A leucine on one of the target's helices sits amid a hydrophobic patch, where alanine, valine and phenylalanine side chains of the starting binder converge. The target is a DUF2267 domain-containing protein from unclassified Candidatus Margulisiibacteriota, and its partner is an 89-residue minibinder. All structures and binding effects here are model predictions, so experiments might show something different.

Target sequence: MDEHGICANTIKTANEWLTFIMNELGWEDKRKSYMALYLVLQALRDQLNTDDAAEFGVQLPMLIRVLYYEGWNTNLKNRRPKRKDFFLSIKEQFKDSKEIKPETVASAVFKLLSNRVSVGEIKDIRKLLPYELRKLWPKEELARYQAA

Starting binder: PREFEELFEGLSKEDLREVVELFVEEARRRGYEVSPEKRRTLERYVDREQFDPDVFGAAAVVSLFGQVDFDEALEVLLRAVERVRRRKQ

Predicted starting complex, target first:
Amino acid sequence: MDEHGICANTIKTANEWLTFIMNELGWEDKRKSYMALYLVLQALRDQLNTDDAAEFGVQLPMLIRVLYYEGWNTNLKNRRPKRKDFFLSIKEQFKDSKEIKPETVASAVFKLLSNRVSVGEIKDIRKLLPYELRKLWPKEELARYQAA
Amino acid sequence: PREFEELFEGLSKEDLREVVELFVEEARRRGYEVSPEKRRTLERYVDREQFDPDVFGAAAVVSLFGQVDFDEALEVLLRAVERVRRRKQ
């Protein structure tokens, strides 16, 4: 019964994503990294129209995809949040840690995405974002090395 | 990738509703809580016309994250499925 069994790859991948964020932000708390990933992914989803958001979601590993789609109400797409609303949940989550900047949290998750999602998909999603969010992603030069 | 398909293979919707019940029970036995909203989400996934085992399985695992890591959350789900399968034998 010590088979590393059903869904081992799915669990490993999700943990690797959390560890990446922990290392990038210098955090030792996996729960903080989970919340960072969750909130940034949902804010990103809500910046996109329904079709683009759905298309990006299928690029994500299974457990991460569930987080991305959780609670998504596509009937409200025409009430899309403003760019400033992108950071509101992140600010609230980390309000007690004055040293944590929401832009830094978003950049860490965007770096993770650029590392783990294909270059073409990252280019496509960046084109859909306002400049203030696009600039938080790694430069295209760095994205070309993620395939190694 | 269809990673949860084997786990739920051959289970009816009634069996899957019992999996939800036993998942919540097993989580509580271990000192964890599946919120009422998360439980309703799992029940909705069971009741869909086309059951998606990957969505359901991942949602169950995610429902406990923050209280346990993903490995233990998966173990809770596996235990619930095992209990349903034993009752059918």

That leucine is the target's Leu63, and binder helix 4 lies across it and its neighbours. Substitutions always refer to the binder, and each mutant is compared with the parent sequence, the best design so far.

## Mutant 1: D71L

Which way does D71L move binding?

Prediction: Downward; binding deteriorates. Asp71 on binder helix 5 only grazes target Ile11 and Asn15. Leucine settles against Ile11, but binder Glu3 loses a hydrogen bond to the target's Thr10 backbone, and binder Ala58 leaves target Leu63. These losses may outweigh the added hydrophobic contact.

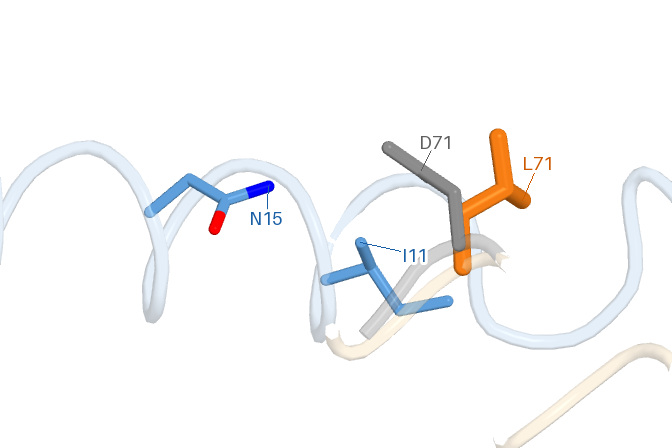
D71L beside target Ile11 and Asn15, with the old side chain gray, the new one orange and target residues blue. Here and below, any dashes link polar atoms that lie close in one sampled model; the text goes by what most predictions agree on, which may be fewer bonds.

## Mutant 2: A58L and F65Y

Does the A58L, F65Y mutant lose affinity?

Prediction: Yes, affinity is lost. Binder Leu58 keeps alanine's contacts with target Met62, Leu63 and Val66 and reaches Thr10, where binder Glu3 loses some of its hold. Binder Tyr65 keeps target Tyr34 but gives up Leu18. Crowding at position 58 is plausible, though either substitution could be responsible.

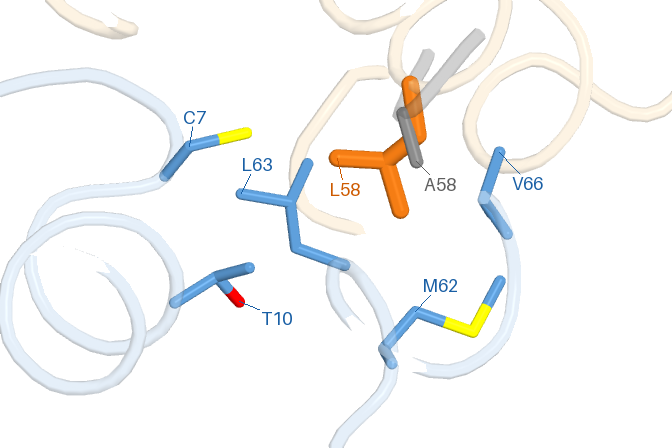
A58L among target Thr10, Met62, Leu63 and Val66.

## Mutant 3: Q67R

Is the binder worse than the parent sequence after Q67R?

Prediction: No, it binds about the same. The binder's loop residue Gln67 has no lasting contact, and arginine merely brushes target Arg31, perhaps too lightly for the like charges to matter. The parent sequence stays.

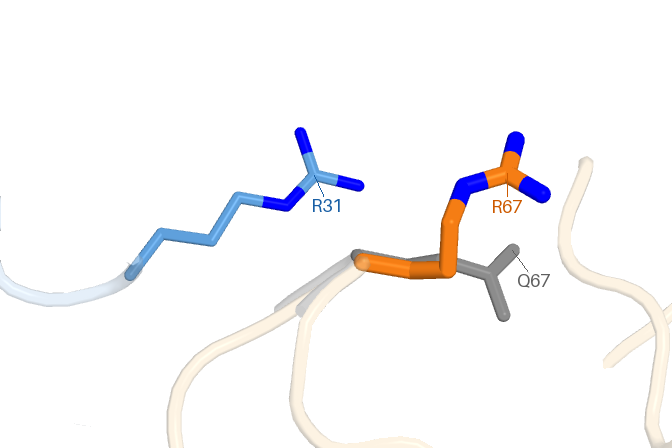
Q67R near target Arg31.

## Mutant 4: D54E

Does D54E cost us any binding?

Prediction: No, it gains binding. Both acids rest on target Met62 from binder helix 4. Elsewhere, binder Glu3 trades packing on target Thr10 for hydrogen bonds to Asn9 and its backbone, so the longer side chain may help indirectly. D54E is carried forward.

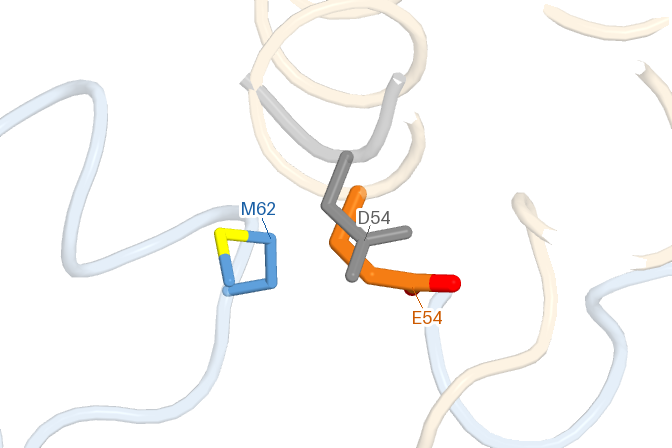
D54E beside target Met62.

## Mutant 5: F70W

In which direction does F70W shift binding?

Prediction: There is no clear shift. Phe70 on binder helix 5 already covers target Ile11, Ala14, Leu18 and Leu63. Tryptophan's larger ring adds Asn15 and Tyr34 without evident benefit, so phenylalanine stays.

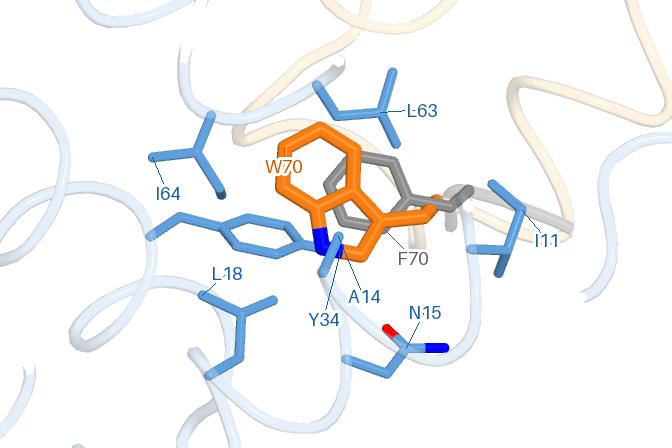
F70W among target Ile11, Ala14, Asn15, Leu18, Tyr34 and Leu63.

## Mutant 6: E3L and E54A

Is affinity lost with E3L and E54A?

Prediction: Yes, a great deal. In the parent sequence, Glu3 hydrogen-bonds to the target's backbone from Ala8 to Thr10 and to the Asn9 and Thr10 side chains, which leucine's side chain cannot do. Alanine also shortens the binder residue lying on target Met62. The mutant has no reliable modelled placement, so these explanations remain inferences.

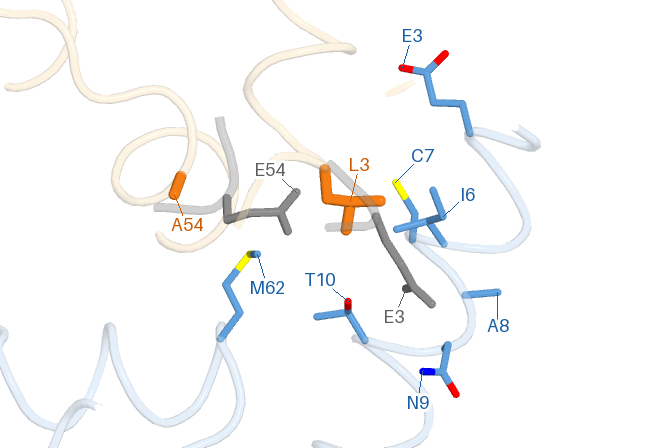
E3L and E54A with target residues including Ala8, Asn9, Thr10 and Met62.

## Mutant 7: R48S and A58S

Do R48S and A58S make a worse binder than the parent sequence?

Prediction: No, it binds much as before. Binder position 48 makes no persistent contact either way, and the small Ser58 fits against target Met62, Leu63 and Val66 as alanine does. Binder Asp71 gains a hydrogen bond to target Asn15, while binder Asp69 loses its salt bridge to target Lys30. This mutant is set aside.

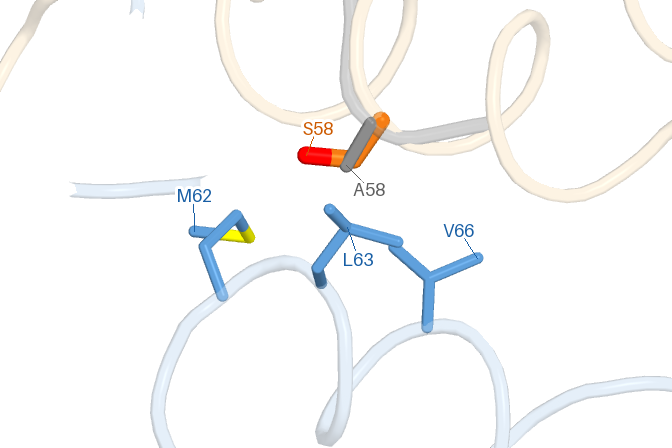
A58S against target Met62, Leu63 and Val66.

## Mutant 8: V55E, A58S and F65G

Do we pay anything in binding for V55E, A58S and F65G?

Prediction: No, binding is gained. Binder Glu55 lies on target Met62 as valine does, and Ser58 keeps alanine's contacts. Binder Gly65 nearly lets go of target Tyr34, and the neighbouring Gly66 loses its backbone hydrogen bond to target Arg31.

Binder Asp71 bonds to target Asn15 and binder Leu74 meets target Ile11, but both also happen in the previous mutant. The contacts therefore leave the gain unexplained. All three substitutions join the parent sequence.

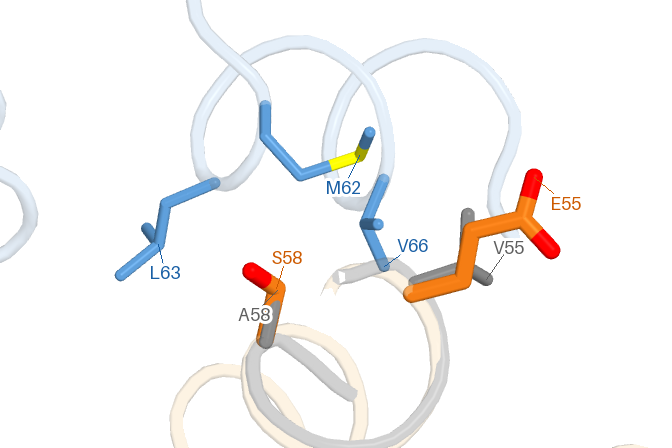
A58S and V55E with target Met62, Leu63 and Val66.

## Mutant 9: V20I

Does V20I send binding up or down?

Prediction: Neither. Valine and isoleucine are similar, and at this position on binder helix 2 neither engages the target. Valine is retained.

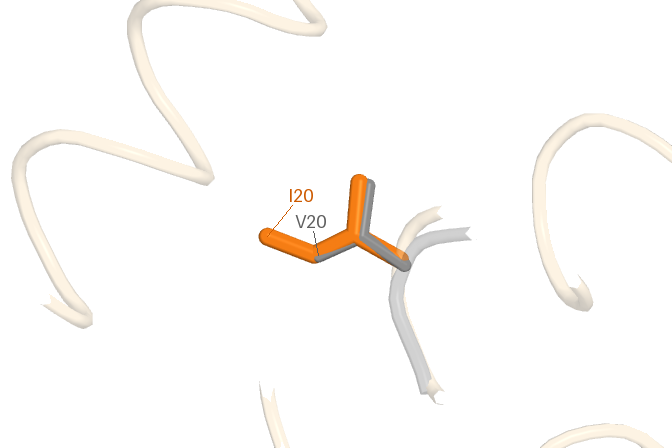
V20I, with no target residue near enough to draw.

## Mutant 10: F4M and Y45F

Does the F4M, Y45F mutant give up affinity?

Prediction: No, affinity is preserved. On binder helix 1, methionine supplies hydrophobic contact with target Cys7 and Thr10, as phenylalanine does. On helix 3, Y45F removes only a glancing touch on target Val66. The parent sequence is unchanged.

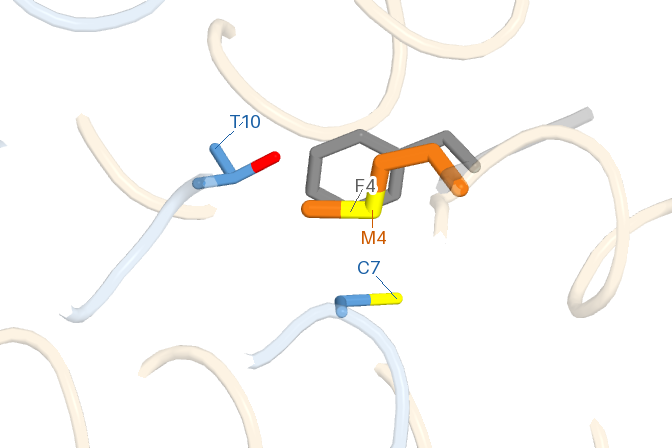
F4M beside target Cys7 and Thr10.

## Mutant 11: E3H and D71L

Does the binder fall behind the parent sequence after E3H and D71L?

Prediction: Yes, it binds far worse. Binder His3 still hydrogen-bonds to target Thr10, but lacks glutamate's bonds to Asn9 and the backbone. Binder Leu71 exchanges a hydrogen bond with target Asn15 for packing on Ile11. Lost polar contacts are a likely cause, though we cannot divide the blame.

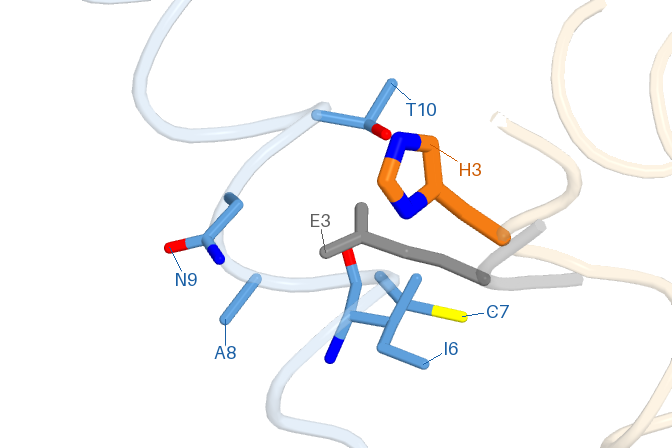
E3H along target Ile6 through Thr10.

## Mutant 12: S58F

Is there a binding cost to S58F?

Prediction: Yes, a large one. The ring keeps serine's partners and extends to target Cys7 and Thr10, while binder Glu3 loses its hold on target Asn9. As with leucine here, bulk appears to disturb the binder's N-terminal contacts.

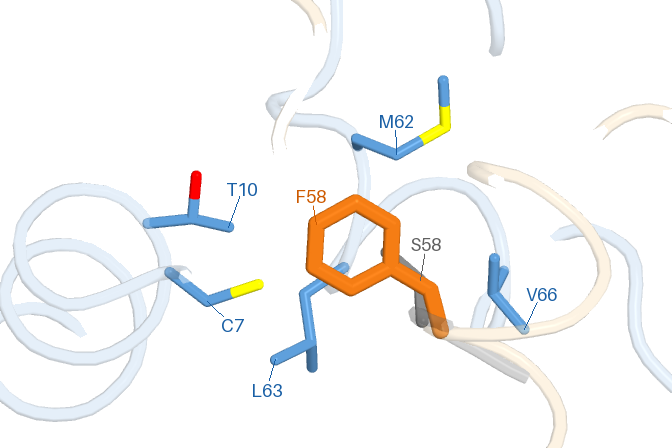
S58F among target Cys7, Thr10, Met62, Leu63 and Val66.

## Mutant 13: F70L and L74F

Which way does binding go with F70L and L74F?

Prediction: Upward; binding improves. Binder Leu70 keeps target Ala14, Leu18 and Tyr34 but releases Ile11 and Leu63. Binder Phe74 adds target Ala8 to leucine's contacts with Cys7 and Ile11, and binder Glu54 gains a hydrogen bond to target Thr10. Moving the ring one turn along helix 5 may improve the fit, even though binder Glu3 loses bonds to the target's backbone. The pair is carried forward.

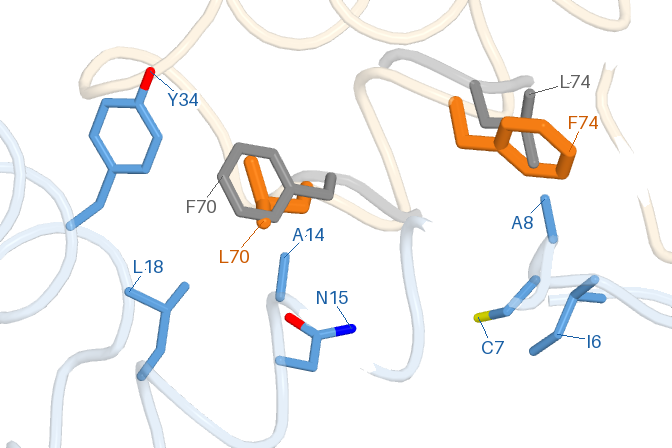
F70L and L74F with target Cys7, Ala8, Ala14, Leu18 and Tyr34.

## Mutant 14: V62Y

Does the V62Y mutant lose affinity?

Prediction: Yes, affinity falls sharply. Val62 on binder helix 4 nestles against target Leu63, Val66 and Leu67. Tyrosine adds target Tyr34 and a hydrogen bond to the Leu63 backbone, but the binder shifts, and its Phe4 and Glu54 lose contacts with target Thr10. The ring is probably too large for this spot.

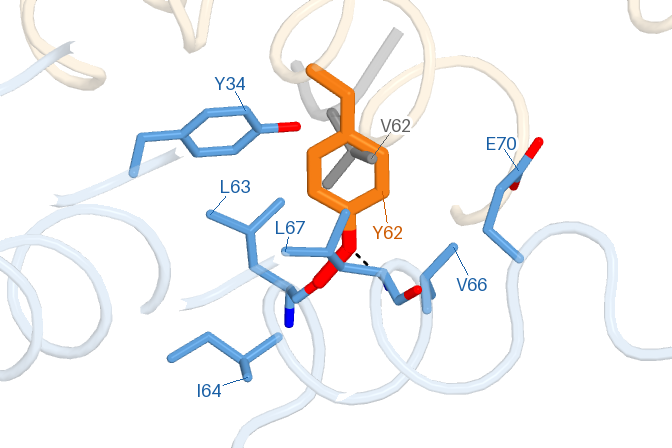
V62Y among target Tyr34, Leu63, Val66 and Leu67.

## Mutant 15: F4Y, F74H and E75Y

Is binding poorer than in the parent sequence with F4Y, F74H and E75Y?

Prediction: No, it is about the same. Binder Tyr4 keeps target Thr10 and swaps Ile11 for Cys7. Binder His74 holds target Cys7 and Ile11 but not Ala8, and binder Tyr75 meets target His4 instead of Met1. This region seems accommodating, and the parent sequence stands.

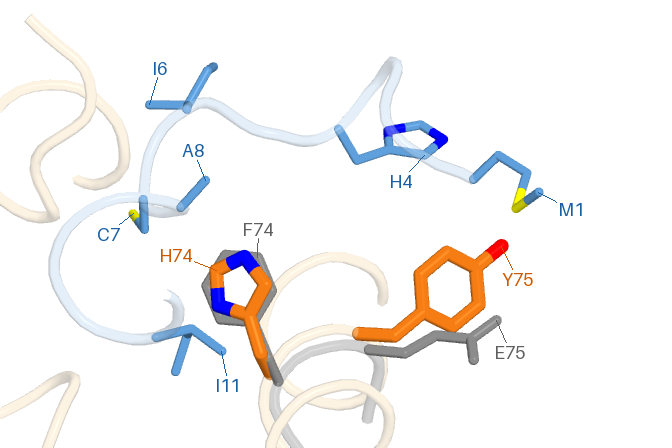
F74H and E75Y near target Met1, His4, Cys7, Ala8 and Ile11.

## Mutant 16: G66P, D69S and F74E

Do G66P, D69S and F74E cost us anything?

Prediction: No cost; binding holds. Binder Pro66 rests on target Tyr34, Met35 and Tyr38, where glycine only skims the surface, and Ser69 stays peripheral like aspartate. Binder Glu74 keeps target Cys7 and Ile11 and hydrogen-bonds to the Ala8 backbone, perhaps compensating for the missing ring. None is adopted.

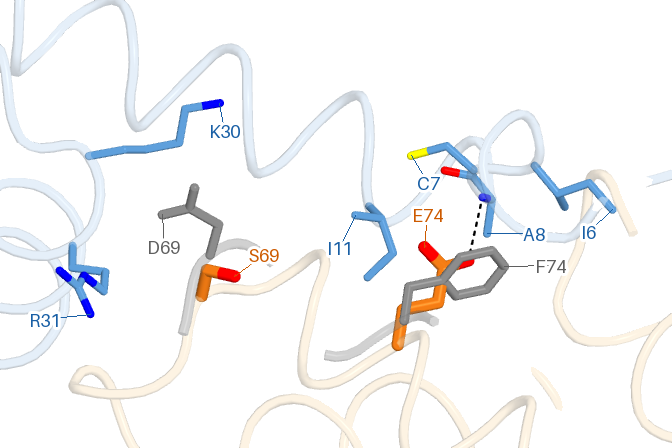
F74E and D69S with target Cys7, Ala8, Ile11, Lys30 and Arg31.

## What the target wants

The best design is mutant 13, which carries D54E, V55E, A58S, F65G, F70L and L74F and is predicted to bind far better than the start.

Final binder: PREFEELFEGLSKEDLREVVELFVEEARRRGYEVSPEKRRTLERYVDREQFDPEEFGSAAVVSLGGQVDLDEAFEVLLRAVERVRRRKQ

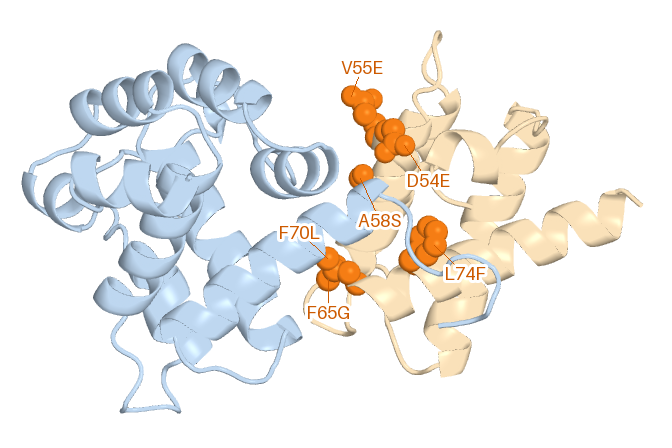
The final complex, with the target pale blue, the binder pale orange and side chains that differ from the start as orange spheres.

The predictions favor compact side chains over target Leu63, Val66 and Leu67: alanine or serine at binder position 58 and valine at 62. Beside target Met62, they prefer glutamate to aspartate at 54. Glutamate at 55 and glycine at 65 are supported only as part of a group.

They also appear to favor hydrogen bonds from binder Glu3 to target Asn9 and from binder Asp71 to target Asn15. Binder Leu70 and Phe74 do well together against the target's Cys7 to Leu18 stretch, although positions 4, 70 and 74 tolerate some variety. The things to avoid are bulk at 58 or 62 and, less certainly, loss of the acids at 3 and 71.